# Redesigning a minibinder against an actinomycete superoxide dismutase

A phenylalanine projected from a helix of the target, a protein from Actinomycetes annotated as a superoxide dismutase. Together with a nearby leucine, it formed a hydrophobic patch in a site otherwise rich in charged and polar loops. A 73-residue minibinder was modelled against this surface.

Target sequence: MPATAYHLPGGRVRPEGITVGPDGTFFAGSSADGTLYRCALDAAVAEIWSPAGAGGRTVALGLTFASRGLLVVCGGKTGDLFTYDVNSCALVFRWHVDGYLNDVCVIGDLAYATDSSRPVVWCFDLGSDAPPTALDLPAAGPDAYLNGIVVSADGTALLIAAQGTEVLWRLDLADLSATALATGFAADGLLLTGSTLIGVCNEGDTLATAEFFLAALELSPDGRAATHLGRHTDPAFDTPTTLATDGERLLVVNGQFAKGEAAAPPYEVVAIPIPRFG

Starting binder sequence: RRKIVGAERFEDFFAVFITRINDDGTLAKSRWIPIPILEDETDEEFLQRLVDTFAPDAPYEVDPEANRITRLD

The predicted pose of the binder on its target:
């Protein structure tokens, strides 16, 4: 029986990343100290899979599985991207950029990570030790605050949330052209399921009064147009940051950031039914 | 065209609340994003960097003791 809440052990976790694996588990990470957790979907409590500081990791933001049995982890403000062997937990490689690495997706052996400090997506060749390359998004502007990133349904583009400017960008990988698919879409983490793109969003004037919700877009069959489907609020949310899916449910990461000093264990990933948007 | 509504310090980042100014001059609903404080950056330096990034052409008064940015026009 799958659990409906997954406890991430620790006194101050502030989780921000999640990825679901092929074997009925997920990985999540602590933005506070970089701890990585592994949890079976039928377990109520995650294990500490990699302790804070392993390989120099002090922050864990977006993370994803990649080919070759790798876990790819964004280091946030440290500018590092880490890869770990999922079976041995060993650090495989660490790159560094002068930037803020927020979230990451993978196509083949290439990892694409958003830089929230400037309108750049960094590309990392996971099969080599070559330095990363910058994919510029100058149309997004210096205030874009690039955040969530996913691969388009046909694998030909990146879909990127510019949380700071409220734009969803499509970056075509063949020619590196960028188009704005939607405005009024200020998302943190993203999930693409079928033709529905879901982003974690918020509204409010203060942390104490902010409301958190999922906003959804319906993508056209060619992935070059988007229409707003609406939003979903949920009593299970506790400053959600990002989400994943196990194919039947959404797994939502509760960071508790809006609680300030009142934040306290348990820090959780919560499972909800896939909502109807509208 | 955006407006910074406020910024609240939270550990090693600020929750920055921003809104869009609509074509008719009204304000859209605000929302926040978490912007990290850089190593060795003071709160005053952070708040000035925030203004420079999101509102470079508008005059703002920065008050680091109150963790507040005030638009002067």
């Amino acid at each position: 029986m799958p659990a409906t809440a997954y406890h991430l052990p620790g006194g101050r976790v502030r989780p921000e990343g999640i990825t679901v694996g092929p074997d009925g588990t997920f990985f999540a990470g602590s933005s506070a100290d970089g701890t990585l957790y592994r949890c079976a979907l039928d377990a109520a409590v995650a294990e500490i899979w990699s302790p804070a500081g392993a390989g120099g990791r002090t922050v864990a933001l977006g993370l994803t599985f990649a080919s070759r049995g790798l876990l790819v982890v964004c280091g946030g403000k440290t500018g590092d991207l880490f890869t770990y062997d999922v079976n041995s937990c060993a650090l495989v490689f660490r790159w560094h950029v002068d930037g803020y690495l927020n979230d990451v997706c993978v196509i083949g052996d290439l990892a694409y990570a958003t830089d929230s400090s400037r309108p750049v997506v960094w590309c990392f060749d996971l099969g080599s030790d070559a330095p990363p390359t910058a994919l510029d998004l100058p149309a997004a502007g210096p205030d874009a605050y690039l955040n969530g990133i996913v691969v388009s349904a046909d694998g030909t583009a990146l879909l990127i949330a510019a949380q700071g400017t409220e734009v969803l960008w499509r970056l075509d990988l063949a020619d590196l052209s960028a188009t704005a698919l939607a405005t009024g879409f200020a998302a943190d983490g993203l999930l693409l399921t079928g033709s529905t793109l879901i982003g974690v969003c918020n509204e409010g004037d203060t942390l104490a009064t902010a409301e958190f919700f999922l906003a959804a877009l319906e993508l056209s069959p060619d992935g070059r147009a988007a229409t707003h489907l609406g939003r979903h609020t949920d009593p299970a949310f506790d400053t959600p940051t990002t989400l994943a899916t196990d194919g039947e449910r959404l797994l939502v990461v509760n960071g508790q950031f809006a609680k300030g000093e009142a934040a306290a264990p348990p820090y959780e990933v919560v499972a909800i039914p896939i909502p109807r948007f509208g | 065209r955006r407006k910074i509504v406020g910024a609240e310090r939270f550990e090693d980042f600020f929750a920055v609340f921003i809104t869009r100014i609509n074509d008719d001059g009204t304000l859209a609903k605000s929302r926040w994003i978490p912007i990290p404080i850089l190593e060795d950056e003071t709160d005053e330096e952070f708040l000035q960097r925030l203004v420079d990034t999101f509102a470079p052409d508008a005059p703002y008064e920065v008050d680091p003791e109150a963790n507040r940015i005030t638009r002067l026009d």

At the start, the binder's Phe10, Phe13 and Trp32 gathered around that phenylalanine, Phe257. The binder's third strand, from Arg31 to Pro36, ran past target residues Glu166, Asn202, Tyr145 and Tyr100.

A script chose the changes and applied each set to the best design so far, called the parent. All structures and binding outcomes here were computed, and none was checked by experiment.

## Design 1: W32M

W32M gave a predicted gain in binding. In the binder's third strand, Trp32 had rested against the target's Asn202, Leu207, Phe212 and Phe257. Methionine retained only the Phe212 contact and the backbone hydrogen bond to Asn202, while binder Phe10 picked up target Leu207. A flexible side chain may have fitted more easily than the rigid indole, but the thinner set of contacts did not itself explain the gain. Met32 was carried forward.

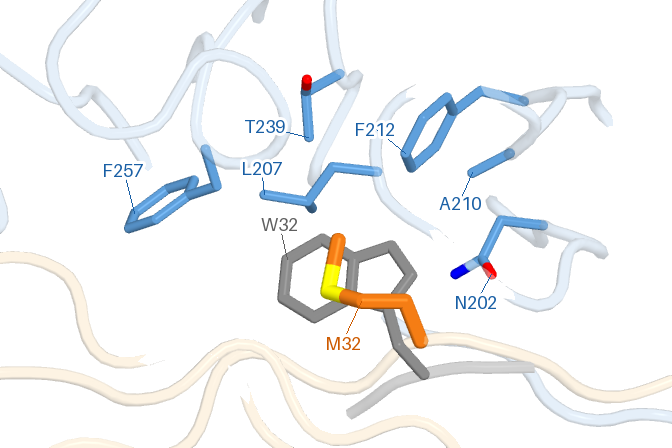
W32M, with the old side chain in gray, the new one in orange, and target residues including Asn202, Leu207, Phe212 and Phe257 in blue. Only one of the repeated predictions is pictured each time, with dashes for its possible hydrogen bonds; only those that persist from model to model count as bonds in the text.

## Design 2: A15F + S30A + I69L

With A15F + S30A + I69L, computed binding went up. In the second strand, Ala15 had touched target Leu207, and the larger phenylalanine reached Phe257 as well. Loop residue Ala30 gave up serine's hydrogen bond to target Asp205 but kept the backbone bond to Gly204. Position 69, in the fifth strand, made no lasting target contact before or after. The gain could not be assigned to any one change, and all three entered the parent.

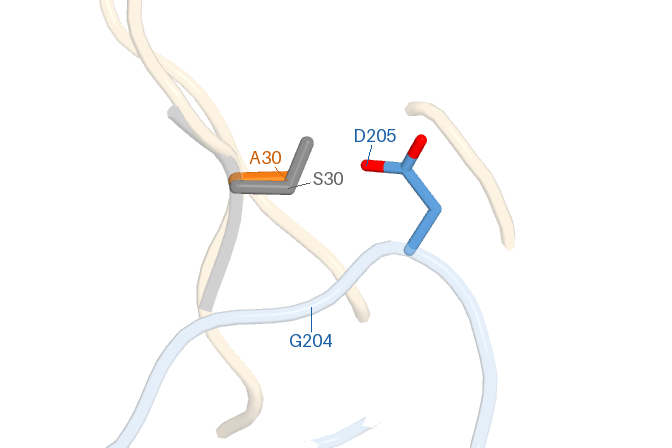
S30A beside target residues Gly204 and Asp205.

## Design 3: A28G + L38Y

Predicted affinity increased with A28G + L38Y. Neither loop position had engaged the target steadily, and Gly28 still did not. Tyr38, however, lay against target Lys77, which also gained a hydrogen bond to the backbone of binder Ile37. An aromatic ring can cover the hydrocarbon stem of a lysine, making this a plausible source of the gain, although Gly28 could have contributed. Both changes were kept.

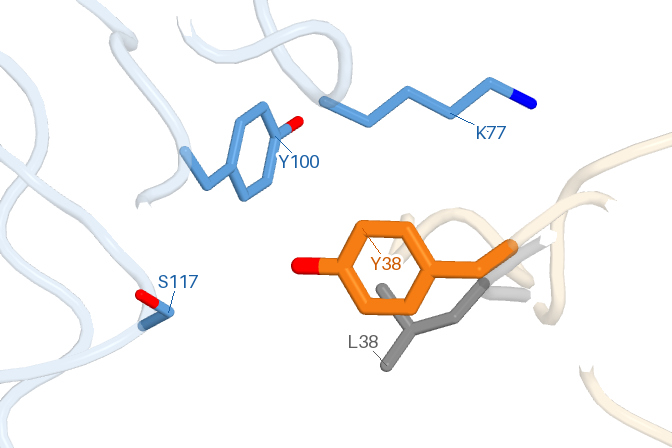
L38Y with target residues Lys77, Tyr100 and Ser117.

## Design 4: R31Q + I33H

R31Q + I33H produced a large predicted loss. Binder Arg31 had formed a salt bridge with target Glu166 and hydrogen bonds to the backbone of Gln163, Gly164 and Gly204. The shorter, neutral glutamine merely leaned on Glu166 and Glu203. Further along the strand, His33 bonded to the backbone of target Gln163 but lost isoleucine's contact with Tyr145. Losing the charge pair, the hydrophobic packing or both probably did the damage. The parent was retained.

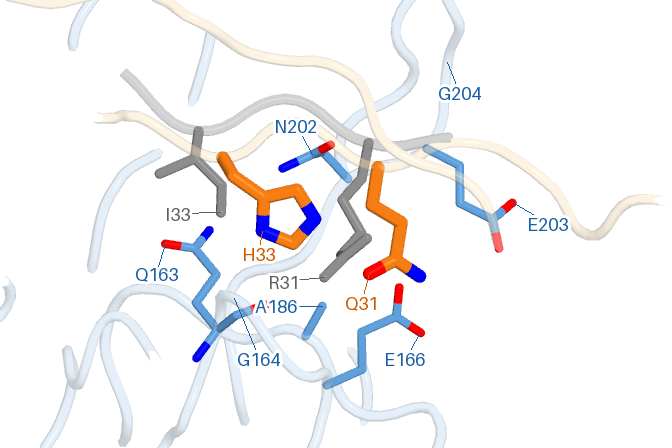
R31Q + I33H among target residues including Gln163, Gly164, Glu166 and Glu203.

## Design 5: Y38K

Computed binding went down with Y38K. Unlike tyrosine, Lys38 found no stable partner, and the neighbouring Ile37 lost its backbone bond to target Lys77. This single change suggested that the ring helped hold the binder's loop against Lys77, where a second positive charge would be unwelcome. Tyr38 stayed.

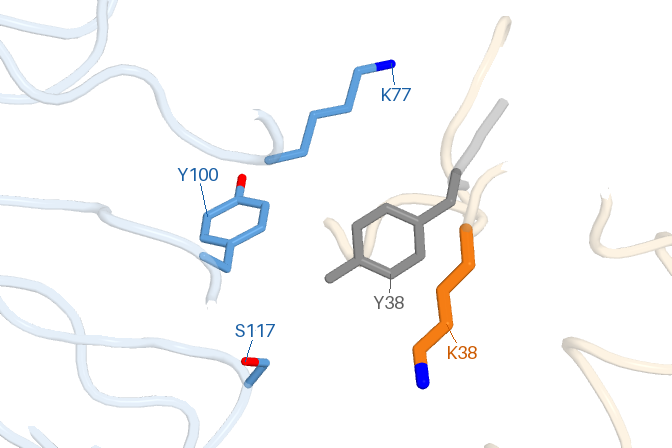
Y38K with target residues Lys77, Tyr100 and Ser117.

## Design 6: I33L + I35W

The design carrying I33L + I35W was expected to be a weaker binder than its parent. Both third-strand positions still touched target Tyr145, and Leu33 added Gly164. Just beyond them, however, binder Ile37 and Tyr38 lost their hold on target Lys77. The bulky tryptophan may have displaced that loop, though it was not tested alone. Neither change was kept.

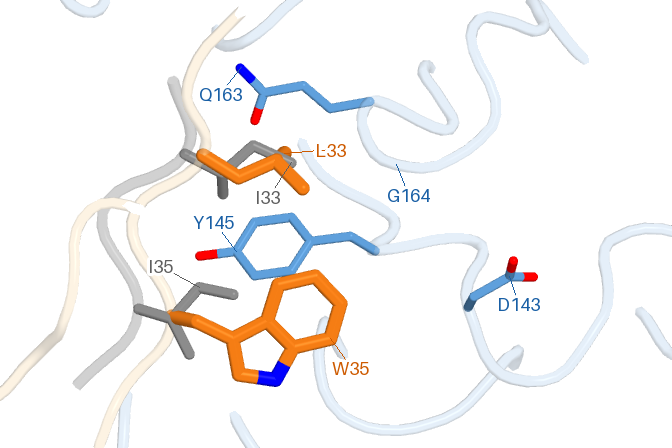
I33L + I35W near target residues Asp143, Tyr145, Gln163 and Gly164.

## Design 7: F15V + A30S

F15V + A30S left predicted affinity about the same. Val15 kept the contact with target Leu207 but no longer reached Phe257, while Ser30 restored the hydrogen bond to target Asp205. Either the effects cancelled or both were small. The parent stood.

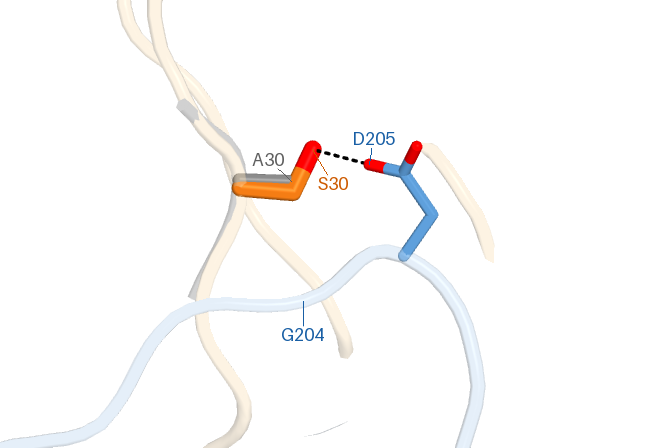
A30S beside target residues Gly204 and Asp205.

## Design 8: A30S

A30S alone made no appreciable difference to computed binding. Serine again added its bond to target Asp205, perhaps only replacing one that water would supply. Read with design 7, this implied that valine could also stand in for Phe15, leaving the gain in design 2 without a clear explanation. Ala30 remained.

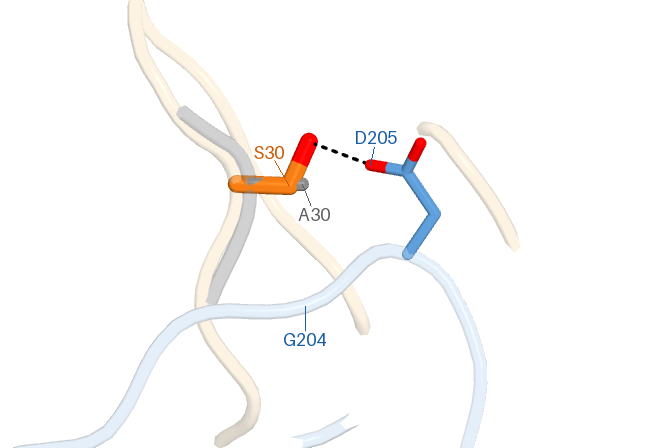
The single change A30S, with target Gly204 and Asp205.

## Design 9: R31T + I35F

Predicted affinity decreased with R31T + I35F. Thr31 touched only target Ala186, giving up arginine's hydrogen bonds and its salt bridge to Glu166. Phe35 lost the contact that isoleucine had made with target Tyr145. Either change could have been responsible, since a neutral residue at 31 and an aromatic one at 35 had each featured in an earlier loss. Both were discarded.

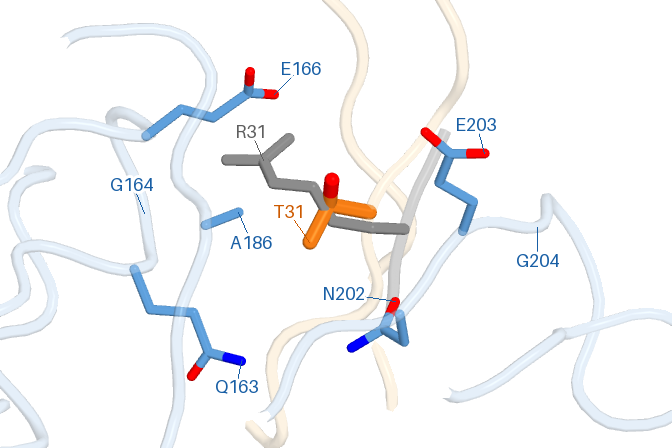
R31T among target residues including Gln163, Glu166 and Ala186.

## Design 10: P34K + V62I

P34K + V62I was expected to make a stronger binder. In the third strand, Lys34 preserved proline's backbone hydrogen bond to target Tyr145, formed a salt bridge with Glu16 and lay against Phe257. Lysine suited this spot chemically, offering a hydrocarbon stem to the ring and a positive tip to the acid. Position 62, in the fourth strand, had no persistent target contact in either form, so Lys34 was the likelier cause, though unproven. Both changes joined the parent.

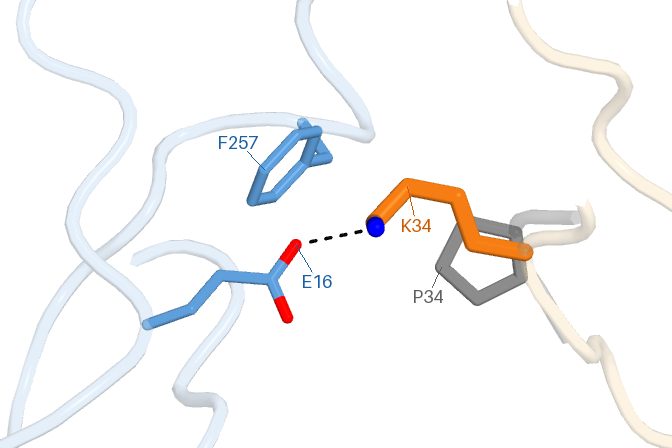
P34K with target residues Glu16 and Phe257.

## Design 11: I33L + D43N

Computed binding held roughly steady with I33L + D43N. Leu33 kept isoleucine's contacts with target Tyr145 and Gln163 and added Gly164, while helix position 43 remained outside the interface. This apparent tolerance of leucine pointed to Trp35 as the problem in design 6. The parent was unchanged.

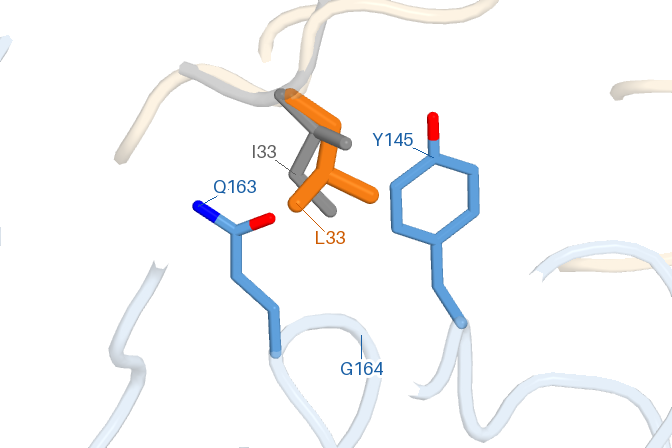
I33L near target residues Tyr145, Gln163 and Gly164.

## Design 12: R31K + E39D

R31K + E39D brought neither a predicted gain nor a loss. Lys31 lacked arginine's hydrogen bonds to the target backbone but preserved the salt bridge to Glu166. Loop residue Asp39 paired with target Lys77, whereas glutamate had had no steady partner. Charge might have been enough at position 31, or the new pair might have masked a cost. Neither change was adopted.

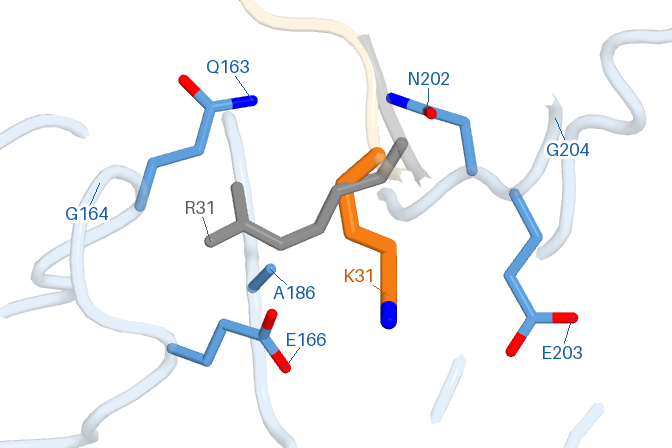
R31K among target residues including Glu166, Ala186 and Glu203.

## Design 13: E39D

With E39D alone, predicted affinity was essentially unchanged. The salt bridge to target Lys77 formed again without evident benefit, possibly because water competes well for surface charges. Compensation in design 12 therefore looked unlikely, and lysine appeared to be an adequate substitute for binder Arg31. Glu39 was retained.

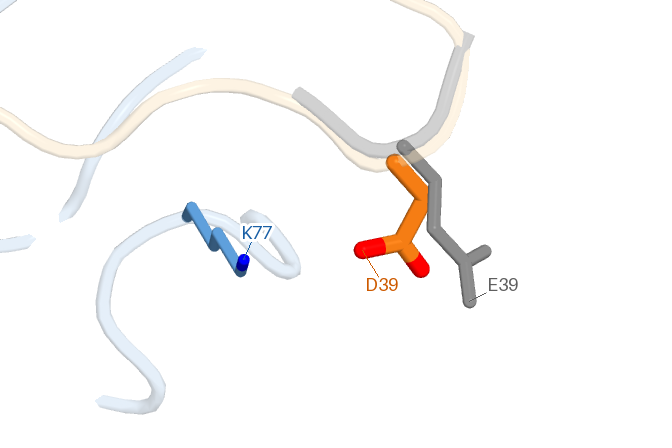
E39D beside target Lys77.

## Design 14: F10Q

F10Q left computed binding about level. In the first strand, Phe10 had rested on target Arg14, Gly260 and Glu261, whereas glutamine only grazed Arg14, Leu207, Phe257 and Gly260. Binder Glu11 gained packing against target Arg12. The ring seemed dispensable despite its contacts, but the change offered no advantage and was not kept.

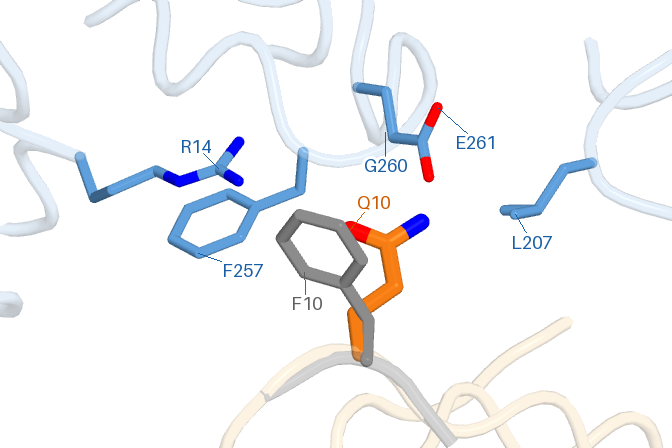
F10Q with target residues Arg14, Leu207, Phe257, Gly260 and Glu261.

## The accumulated changes

Design 10 was the best overall, combining A15F + A28G + S30A + W32M + P34K + L38Y + V62I + I69L. It showed a large predicted gain over the start, and its interface was modelled with confidence.

Final binder sequence: RRKIVGAERFEDFFFVFITRINDDGTLGKARMIKIPIYEDETDEEFLQRLVDTFAPDAPYEIDPEANRLTRLD

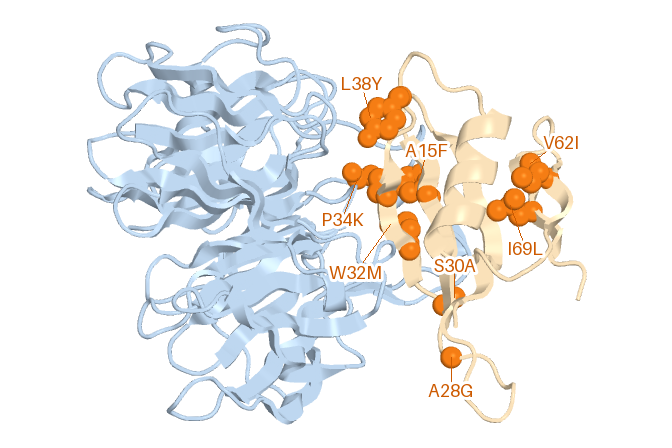
The final complex, with the target in pale blue, the binder in pale orange, and side chains that differ from the start as orange spheres.

## What the target wanted from a binder

The predictions favored an interface built on the binder's third strand and the loop after it. The preferred pattern was a positive residue at 31 facing target Glu166, methionine over tryptophan at 32, and aliphatic side chains against target Tyr145: isoleucine or leucine at 33 and isoleucine at 35. Lysine at 34 probably helped by reaching both Glu16 and Phe257 of the target, and tyrosine at 38 suited target Lys77.

Binder Phe13 and Phe17 covered target Phe257 and Leu207 but were never varied, while positions 10, 15, 30 and 39 tolerated the alternatives tried. The predictions argued against lysine at 38 and, on the evidence of paired changes, against short neutral residues at 31, histidine at 33 and large aromatics at 35. An extra hydrogen bond at 30 or salt bridge at 39 was not enough to raise predicted affinity.